# Designing a minibinder against a phage tail assembly chaperone

The target is a phage tail assembly chaperone from Sneathia, or possibly one domain of it.

Target sequence: MSLKSFFKENNIKVEKVQYLASDRFKDEKGNYIYWILKVLTNQELDVIRDNCTKNIFEKHQPIQKLDSEKFAKEWIVKVIEFPNLYDKELQDNYGVMDPYDLLCEILTSGEMLALKEKINSLHEYDAKQVDDIKN

Starting binder sequence: DEKKEELKLKLFMFQMIFRFFMQNGNEDDYDELKEILIDLFVNDDLDEEELEELFDEFMEDLKGKSKREQRKIFRKFMKEIIKRFVN

A model of the two together, with the target as the first chain:
Amino acid sequence: MSLKSFFKENNIKVEKVQYLASDRFKDEKGNYIYWILKVLTNQELDVIRDNCTKNIFEKHQPIQKLDSEKFAKEWIVKVIEFPNLYDKELQDNYGVMDPYDLLCEILTSGEMLALKEKINSLHEYDAKQVDDIKN
Amino acid sequence: DEKKEELKLKLFMFQMIFRFFMQNGNEDDYDELKEILIDLFVNDDLDEEELEELFDEFMEDLKGKSKREQRKIFRKFMKEIIKRFVN
């Protein structure tokens, strides 16, 4: 018996996962359509943070402030590789012009909650990183 | 109703943002995370000073804990926010 099966080179980190976000959609053969969710890298999340940060004045000084709602919405949309929420034909069919609005039209509120929980579970952090944040 | 739905969205947003900062955290992120908490949850019943105190206690409680313990501390923190936000 060998424990080499647990060596780090055999521990393949999952970058994309299949997730059944809704069972209400089926392909031509009647099969459930699994969504493809990607785990965002720190660099991808930094790009989203930068896109969602605005410069404001507070207490007479310029500061950068994160638009929390925009950040969360962009994160959710960027996790979803399939279906393509930027597809114009699909957006036009639902009468929306924004990928997050499309997502809200496709999924019920319960399906949205479950998706949000799934996305959170895919983006874990190291407990020791809390010690690196100073007050 | 509408206040409960607003609170659920705010809780989800903070959870996502907290996880982001824990993954990418640096020295300056403590104050930014505190400001985000205040922006999300301040109301007539829960003021900035209370939120600052709750956050500082929460972050101190997390230090030196296992991931499992941190999840429990996080749930406790969110329950306290809920309690004060609706009262």

Every structure and binding outcome here is a computational prediction, and none comes from an assay.

## F12W, M16S, D29E and G64S

Predicted affinity after these changes stands below that of the baseline, meaning the best design so far, here the starting binder. The mutant is set aside.

In the baseline's first helix, F12 rests against target I76 and K116, and M16 against target A72, W75 and I76. Binder D29 forms a salt bridge with target R49, and the G64 backbone hydrogen-bonds to target D131. The mutant cannot be placed reliably, so its contacts are unknown. Serine may be too small and polar to replace M16, but that change is not tested alone.

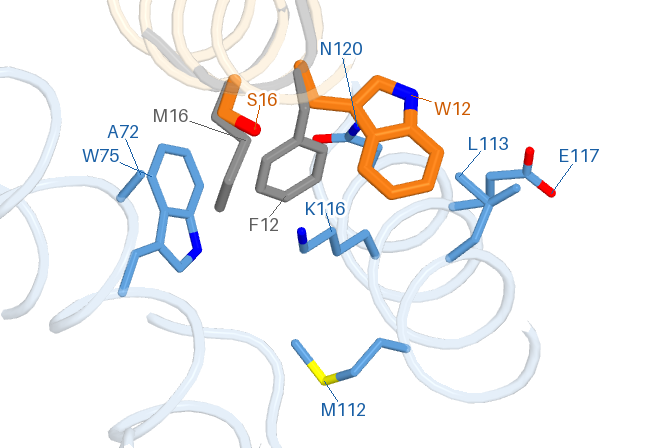
F12W and M16S laid onto the earlier pose, with old side chains gray, new ones orange and target residues, including A72, W75 and K116, blue. Only one of the repeated predictions is pictured each time, with dashes for its possible hydrogen bonds; the discussion ignores those that don't recur across predictions.

## M13E and F20Y

For this mutant, binding to the target probably improves, and it becomes the baseline.

Both changes lie in helix 1. Y20 keeps the old ring's contacts with target L45, R49, F71 and W75, and its hydroxyl adds a hydrogen bond to target D46. Tyrosine plausibly suits a greasy pocket with a polar rim. E13 touches target E69 as methionine did, but brings like charges together, so its contacts suggest no obvious benefit.

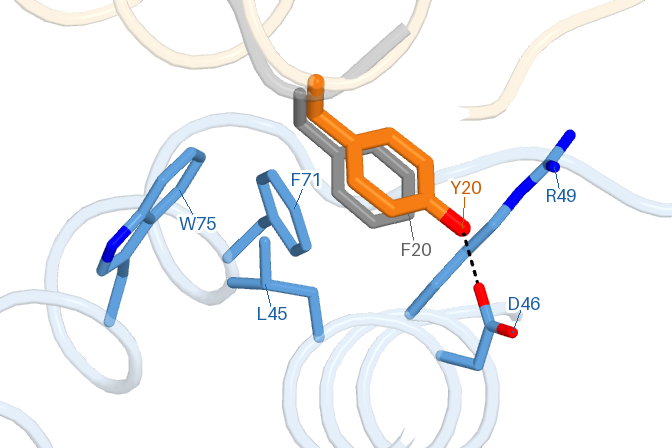
F20Y among target L45, D46, R49, F71 and W75.

## M16L, I17V, R71Q and R75K

Against the baseline, this set is predicted to raise affinity for the target. All four changes are carried forward.

L16 keeps target A72 and W75 but lets go of I76. The smaller V17 retains target S68 and F71 and adds L66. In helix 4, binder position 71 trades its salt bridge with target E124 for a hydrogen bond to the target Y125 backbone. Binder K75 takes over that bridge, where R75 had no lasting contact. The gain may reflect better hydrophobic fit, the rearranged polar contacts, or both.

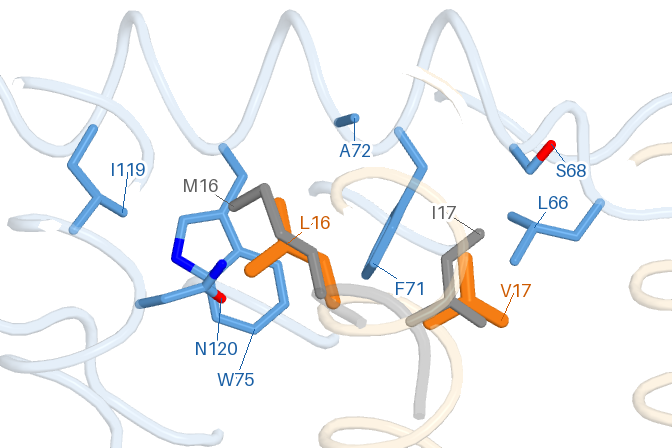
M16L and I17V near target L66, S68, F71, A72 and W75.

## V17L and K75R

Now, when it comes to V17L with K75R, predicted binding gets worse, and the baseline stays.

Binder R75 preserves the bridge to target E124. L17 still meets target S68 and F71 but loses L66, as do binder F21, E32 and I36. Leucine's different shape may unsettle this patch, although the arginine could also contribute.

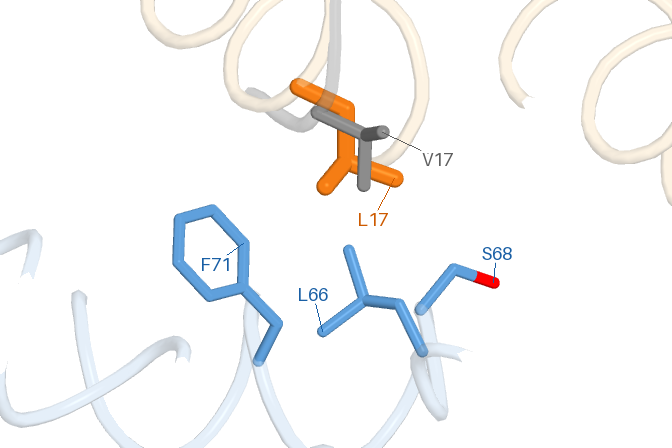
V17L beside target L66, S68 and F71.

## F12W and R19Q

Bearing these substitutions, the binder is expected to bind with about unchanged strength. Neither is kept.

W12 retains target A72, I76 and K116 but loses N120. Q19 gives up arginine's hydrogen bonds to target N120 and the H123 backbone, and lies against target Y125 as the pose shifts. Position 12 thus seems able to accommodate a larger ring, at least in this pairing.

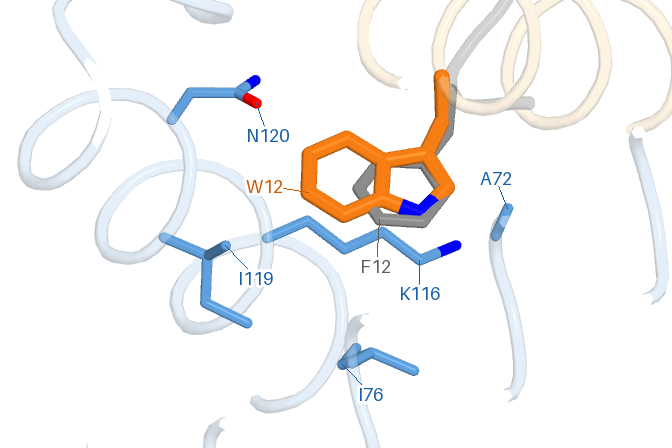
F12W near target A72, I76, K116 and N120.

## E13L and D39L

Predicted affinity after these changes stands far below the baseline's, so the mutant is dropped.

E13 had touched target E69 and A72, and D39, in helix 2, had formed a salt bridge with target K65. No dependable model of the mutant complex emerges. Leucine cannot pair with lysine's charge, which may outweigh any relief from repulsion at position 13.

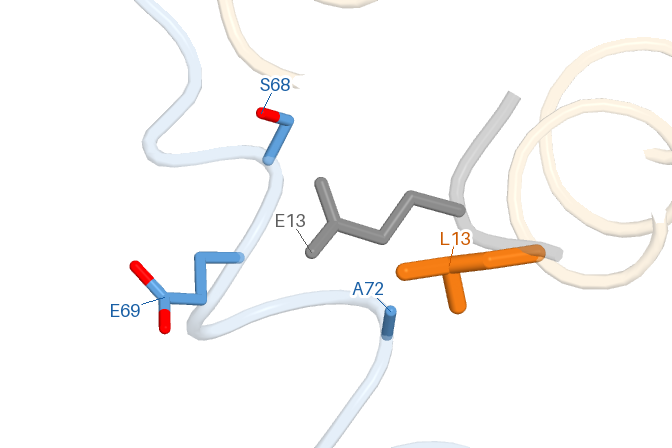
E13L by target S68, E69 and A72.

## Q15N, R19L and Q23R

For this mutant, binding probably improves, and it replaces the baseline.

Along helix 1, N15 keeps the hydrogen bond to target N120. L19 gives up arginine's hydrogen bonds and nestles against target H123 and E124. R23, like the glutamine before it, only grazes target N42 and H123. Leucine may fit this surface better than a long charged side chain, but the contacts do not clearly explain the gain.

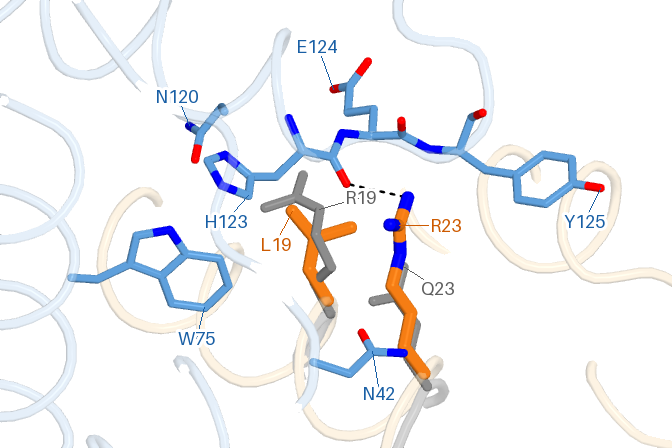
R19L and Q23R with target N42, N120, H123, E124 and Y125.

## L9S and N15Q

Together, these changes keep predicted affinity near the baseline, and neither is adopted.

S9 loses leucine's faint contact with target K116. Q15 still hydrogen-bonds to target N120 and also leans against it. As the pose shifts, binder R23 gains a salt bridge to target D126, while binder K75 loses its bridge to target E124. These exchanges may roughly cancel.

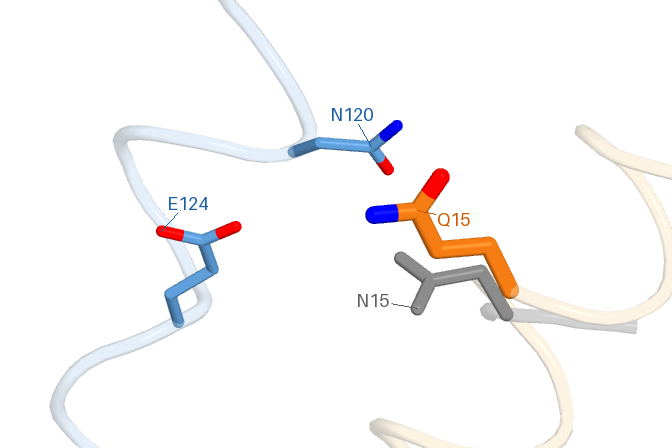
N15Q beside target N120 and E124.

## E13H, L19T, R23Y and Q71R

When it comes to this combination, predicted binding gets much worse. The baseline holds.

H13 keeps a hydrogen bond to target S68, adds one to its backbone and removes the repulsion with target E69. However, T19 loses target H123 and E124, and Y23 finds no lasting partner. Binder R71 leaves target E124 and Y125 for A127. The weakened hold on target residues 123 to 125 is a plausible cause.

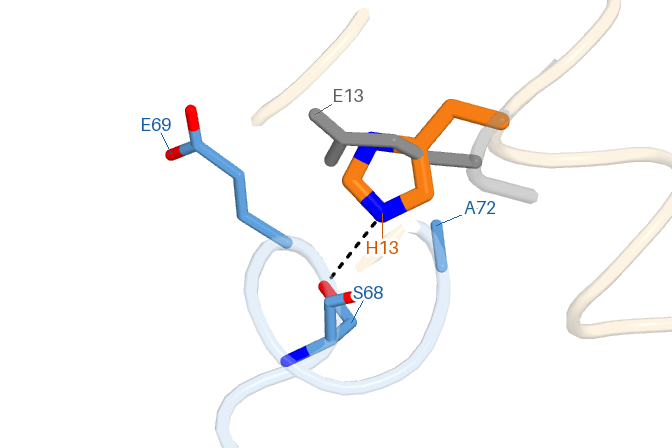
E13H near target S68, E69 and A72.

## E13G and L19W

With these substitutions, the binder is predicted to bind far less strongly, and both are discarded.

G13 loses target S68 and E69 and only brushes A72. Glycine also tends to destabilize helices. Despite its size, W19 makes little contact with target H123 and E124, and the binder K75 bridge to target E124 disappears. Tryptophan may be too bulky to settle where leucine sat.

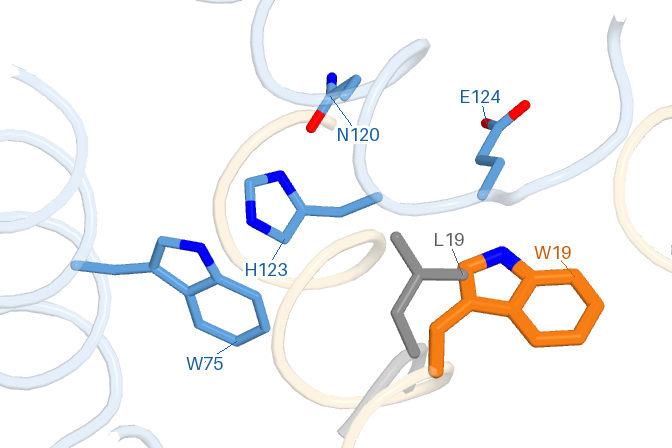
L19W near target W75, N120, H123 and E124.

## D29A, L46F, E48K and R68E

Predicted affinity after these changes stands about level with the baseline, which remains in place.

A29 exchanges the salt bridge with target R49 for contact with target I133. Binder E68 loses arginine's bridge to target D126 and its contact with Y125. Binder positions 46 and 48 stay off the interface. New contacts from binder F18, L19 and M22 to target Y125 may offset the losses.

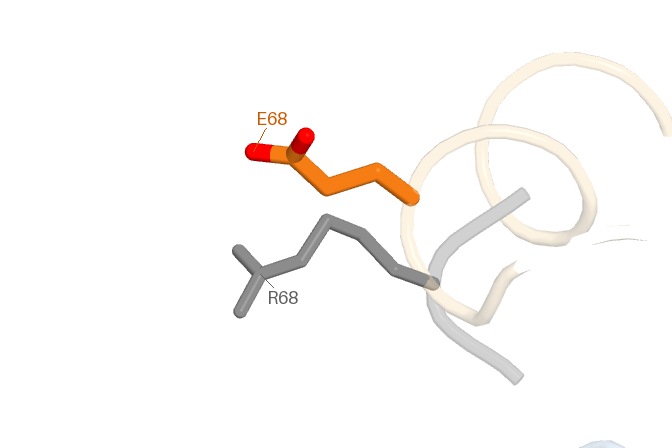
R68E with the old binder laid onto the new pose, and no target residue close enough to draw.

## M22N and E27K

For this mutant, binding probably improves, and it becomes the baseline.

In helix 1, M22 had no persistent partner, whereas N22 hydrogen-bonds to target Y125, which binder L19 now touches too. Binder V17 loses target L66, and Y20 loses target W75. Position 27 contacts the target in neither form. A short amide holding the tyrosine is an appealing explanation, though an indirect effect of the E27K charge reversal remains possible.

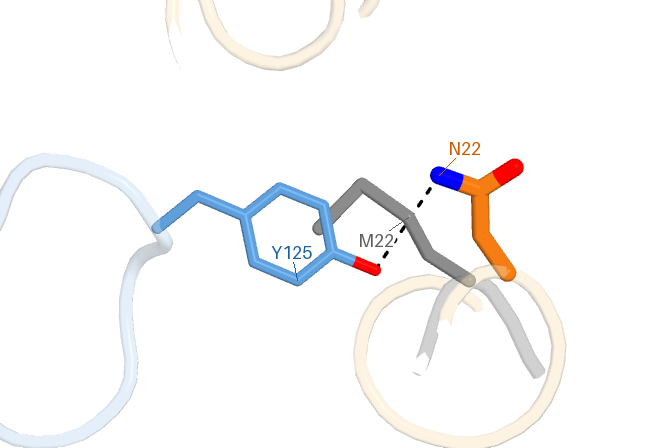
M22N beside target Y125.

## I36T, R68E and R84K

Relative to the baseline, these changes lower predicted affinity and are not kept.

In helix 2, the smaller, polar T36 loses isoleucine's contact with target L66 and only skims S68. Binder E68 loses target D126, whose negative charge it now shares. The binder N22 hydrogen bond to target Y125 also goes, while position 84 stays clear of the target. R68E appeared earlier in a neutral mutant, so its cost is uncertain.

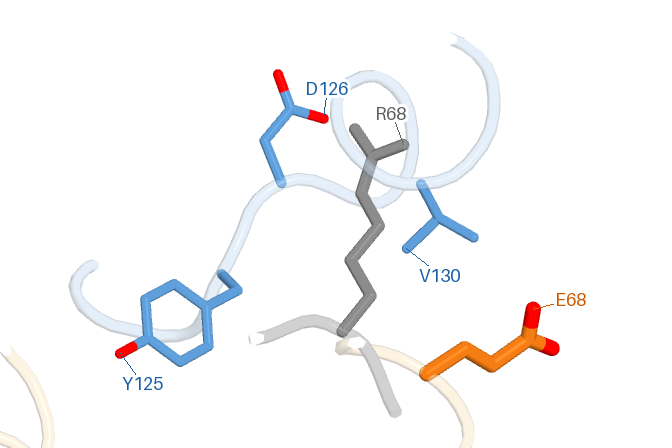
R68E near target Y125, D126 and V130.

## N15K, F21L, R23G and Q71L

When it comes to this set, predicted binding gets far worse, leaving the baseline intact.

K15 swaps the hydrogen bond to target N120 for a salt bridge with target E124. L21 loses target L66 and scarcely reaches R49. In the current baseline, R23 hydrogen-bonds to target N42 and pairs with D46, and glycine can do neither. Binder L71 keeps target E124 but loses Y125, including the backbone hydrogen bond. The new bridge apparently cannot repay so many losses.

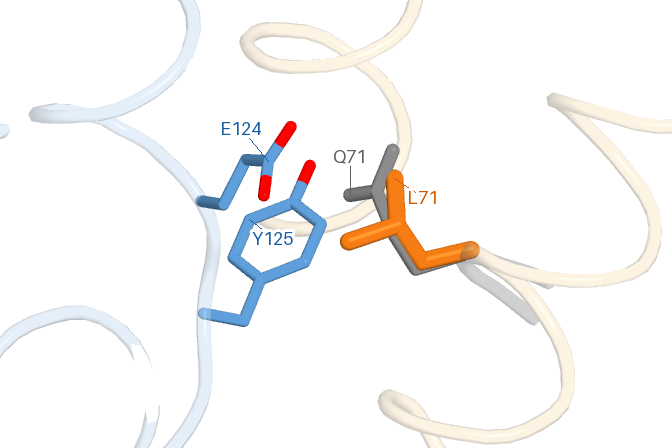
Q71L beside target E124 and Y125.

## I36T and R68E

Bearing this pair, the binder is expected to bind far less strongly. The baseline is retained.

Again T36 loses target L66, and binder E68 loses target D126. The binder N22 hydrogen bond to target Y125 and the K75 bridge to target E124 vanish too. The pair is therefore unfavorable without R84K. Position 84 makes no contact that would explain why the drop is milder with that change.

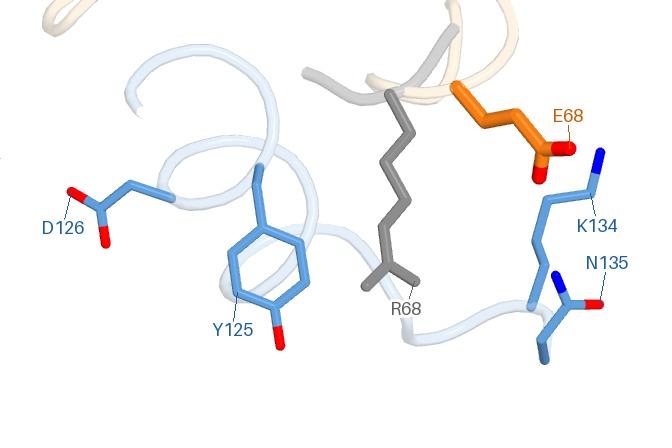
R68E near target Y125, D126, K134 and N135.

## N15Q, L16M, Q71L and R84E

Predicted affinity after these changes stands below the baseline's, and none is carried forward.

Q15 moves its hydrogen bond from target N120 to E124. M16 adds target I76 to A72 and W75, while binder F12 loses target A72. Binder L71 again cannot hydrogen-bond to the target Y125 backbone, and E84 makes no contact. Both Q71L mutants fall short, which suggests that the amide matters without isolating its effect.

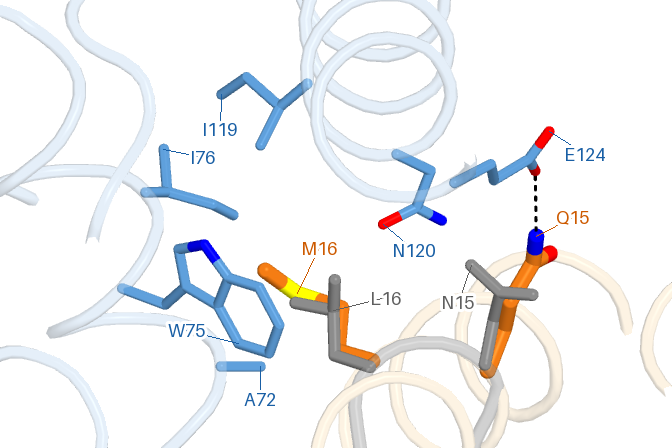
L16M and N15Q near target A72, W75, I76, N120 and E124.

## F12Y and K75Q

For this mutant, binding probably deteriorates sharply, so it is set aside.

Y12 keeps target K116 and N120 but loses the hydrophobic A72 and I76, which both phenylalanine and tryptophan can reach. Its hydroxyl may be unwelcome there. Uncharged binder Q75 loses the salt bridge to target E124, and binder L19 and N22 let go of target Y125. Either change could drive the decline.

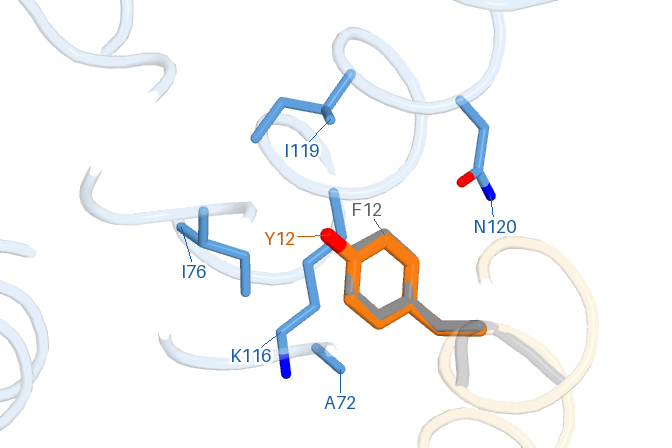
F12Y near target A72, I76, K116 and N120.

## R23L and K75N

Against the baseline, this pair greatly lowers predicted affinity and is not adopted.

L23 forfeits the hydrogen bond to target N42 and the salt bridge to target D46. Binder N75 no longer reaches target E124, and binder Q71 loses its hydrogen bond to the target Y125 backbone. Removing positive partners from two acidic target residues is a likely cause.

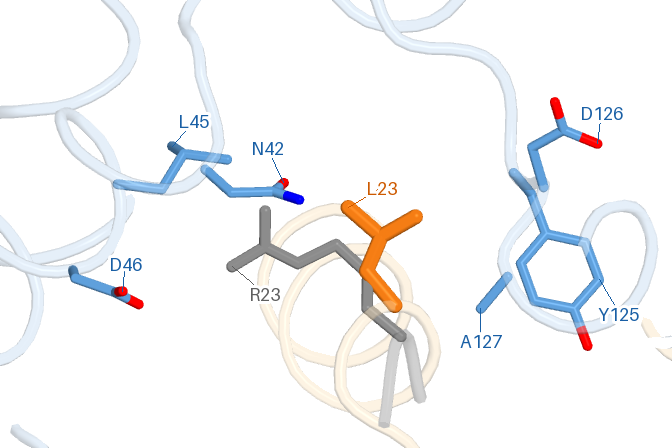
R23L with target N42, L45, D46, Y125 and D126.

## The best design

The best design is the M22N and E27K mutant, which also carries M13E, Q15N, M16L, I17V, R19L, F20Y, Q23R, R71Q and R75K. It is predicted to bind far better than the starting binder, with a confidently modelled interface.

Final binder sequence: DEKKEELKLKLFEFNLVFLYFNRNGNKDDYDELKEILIDLFVNDDLDEEELEELFDEFMEDLKGKSKREQQKIFKKFMKEIIKRFVN

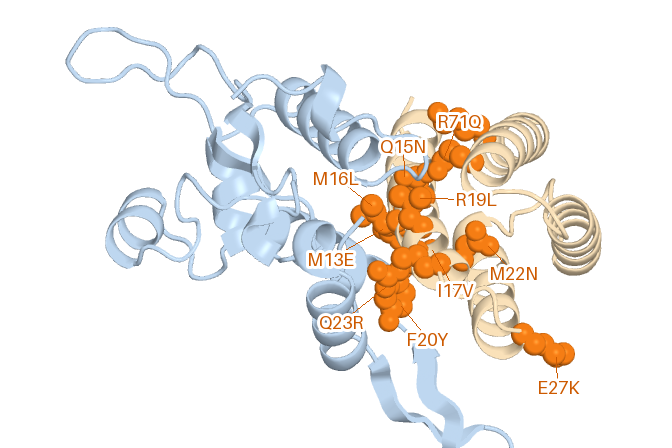
The final complex, with the target pale blue, the binder pale orange and side chains that differ from the start as orange spheres.

## What this target wants from a binder

The predictions favor a hydrophobic face on binder helix 1: F12 against target A72 and I76, L16 against target A72 and W75, a compact V17 against target F71, and F21 against target R49 and L66. Binder Y20 combines ring contacts with a hydrogen bond to target D46, and I36 covers target L66 from helix 2.

Around target H123 to Y125, they favor a medium-sized hydrophobic residue at binder position 19 and amides at 22 and 71. Another amide, at 15, serves target N120. Complementary charges complete the interface: binder R23 with target D46, K75 with target E124, D29 and E32 with target R49, and D39 with target K65. Binder E13 hydrogen-bonds to target S68, and no mutant replacing it comes out ahead, despite its closeness to target E69.

The models argue against serine at binder position 16, tyrosine at 12, leucine at 17 or 71, threonine or tryptophan at 19, and I36T with R68E. They also disfavor removing the charge at 23, 39 or 75. Because the changes come in groups, each of these preferences is an inference.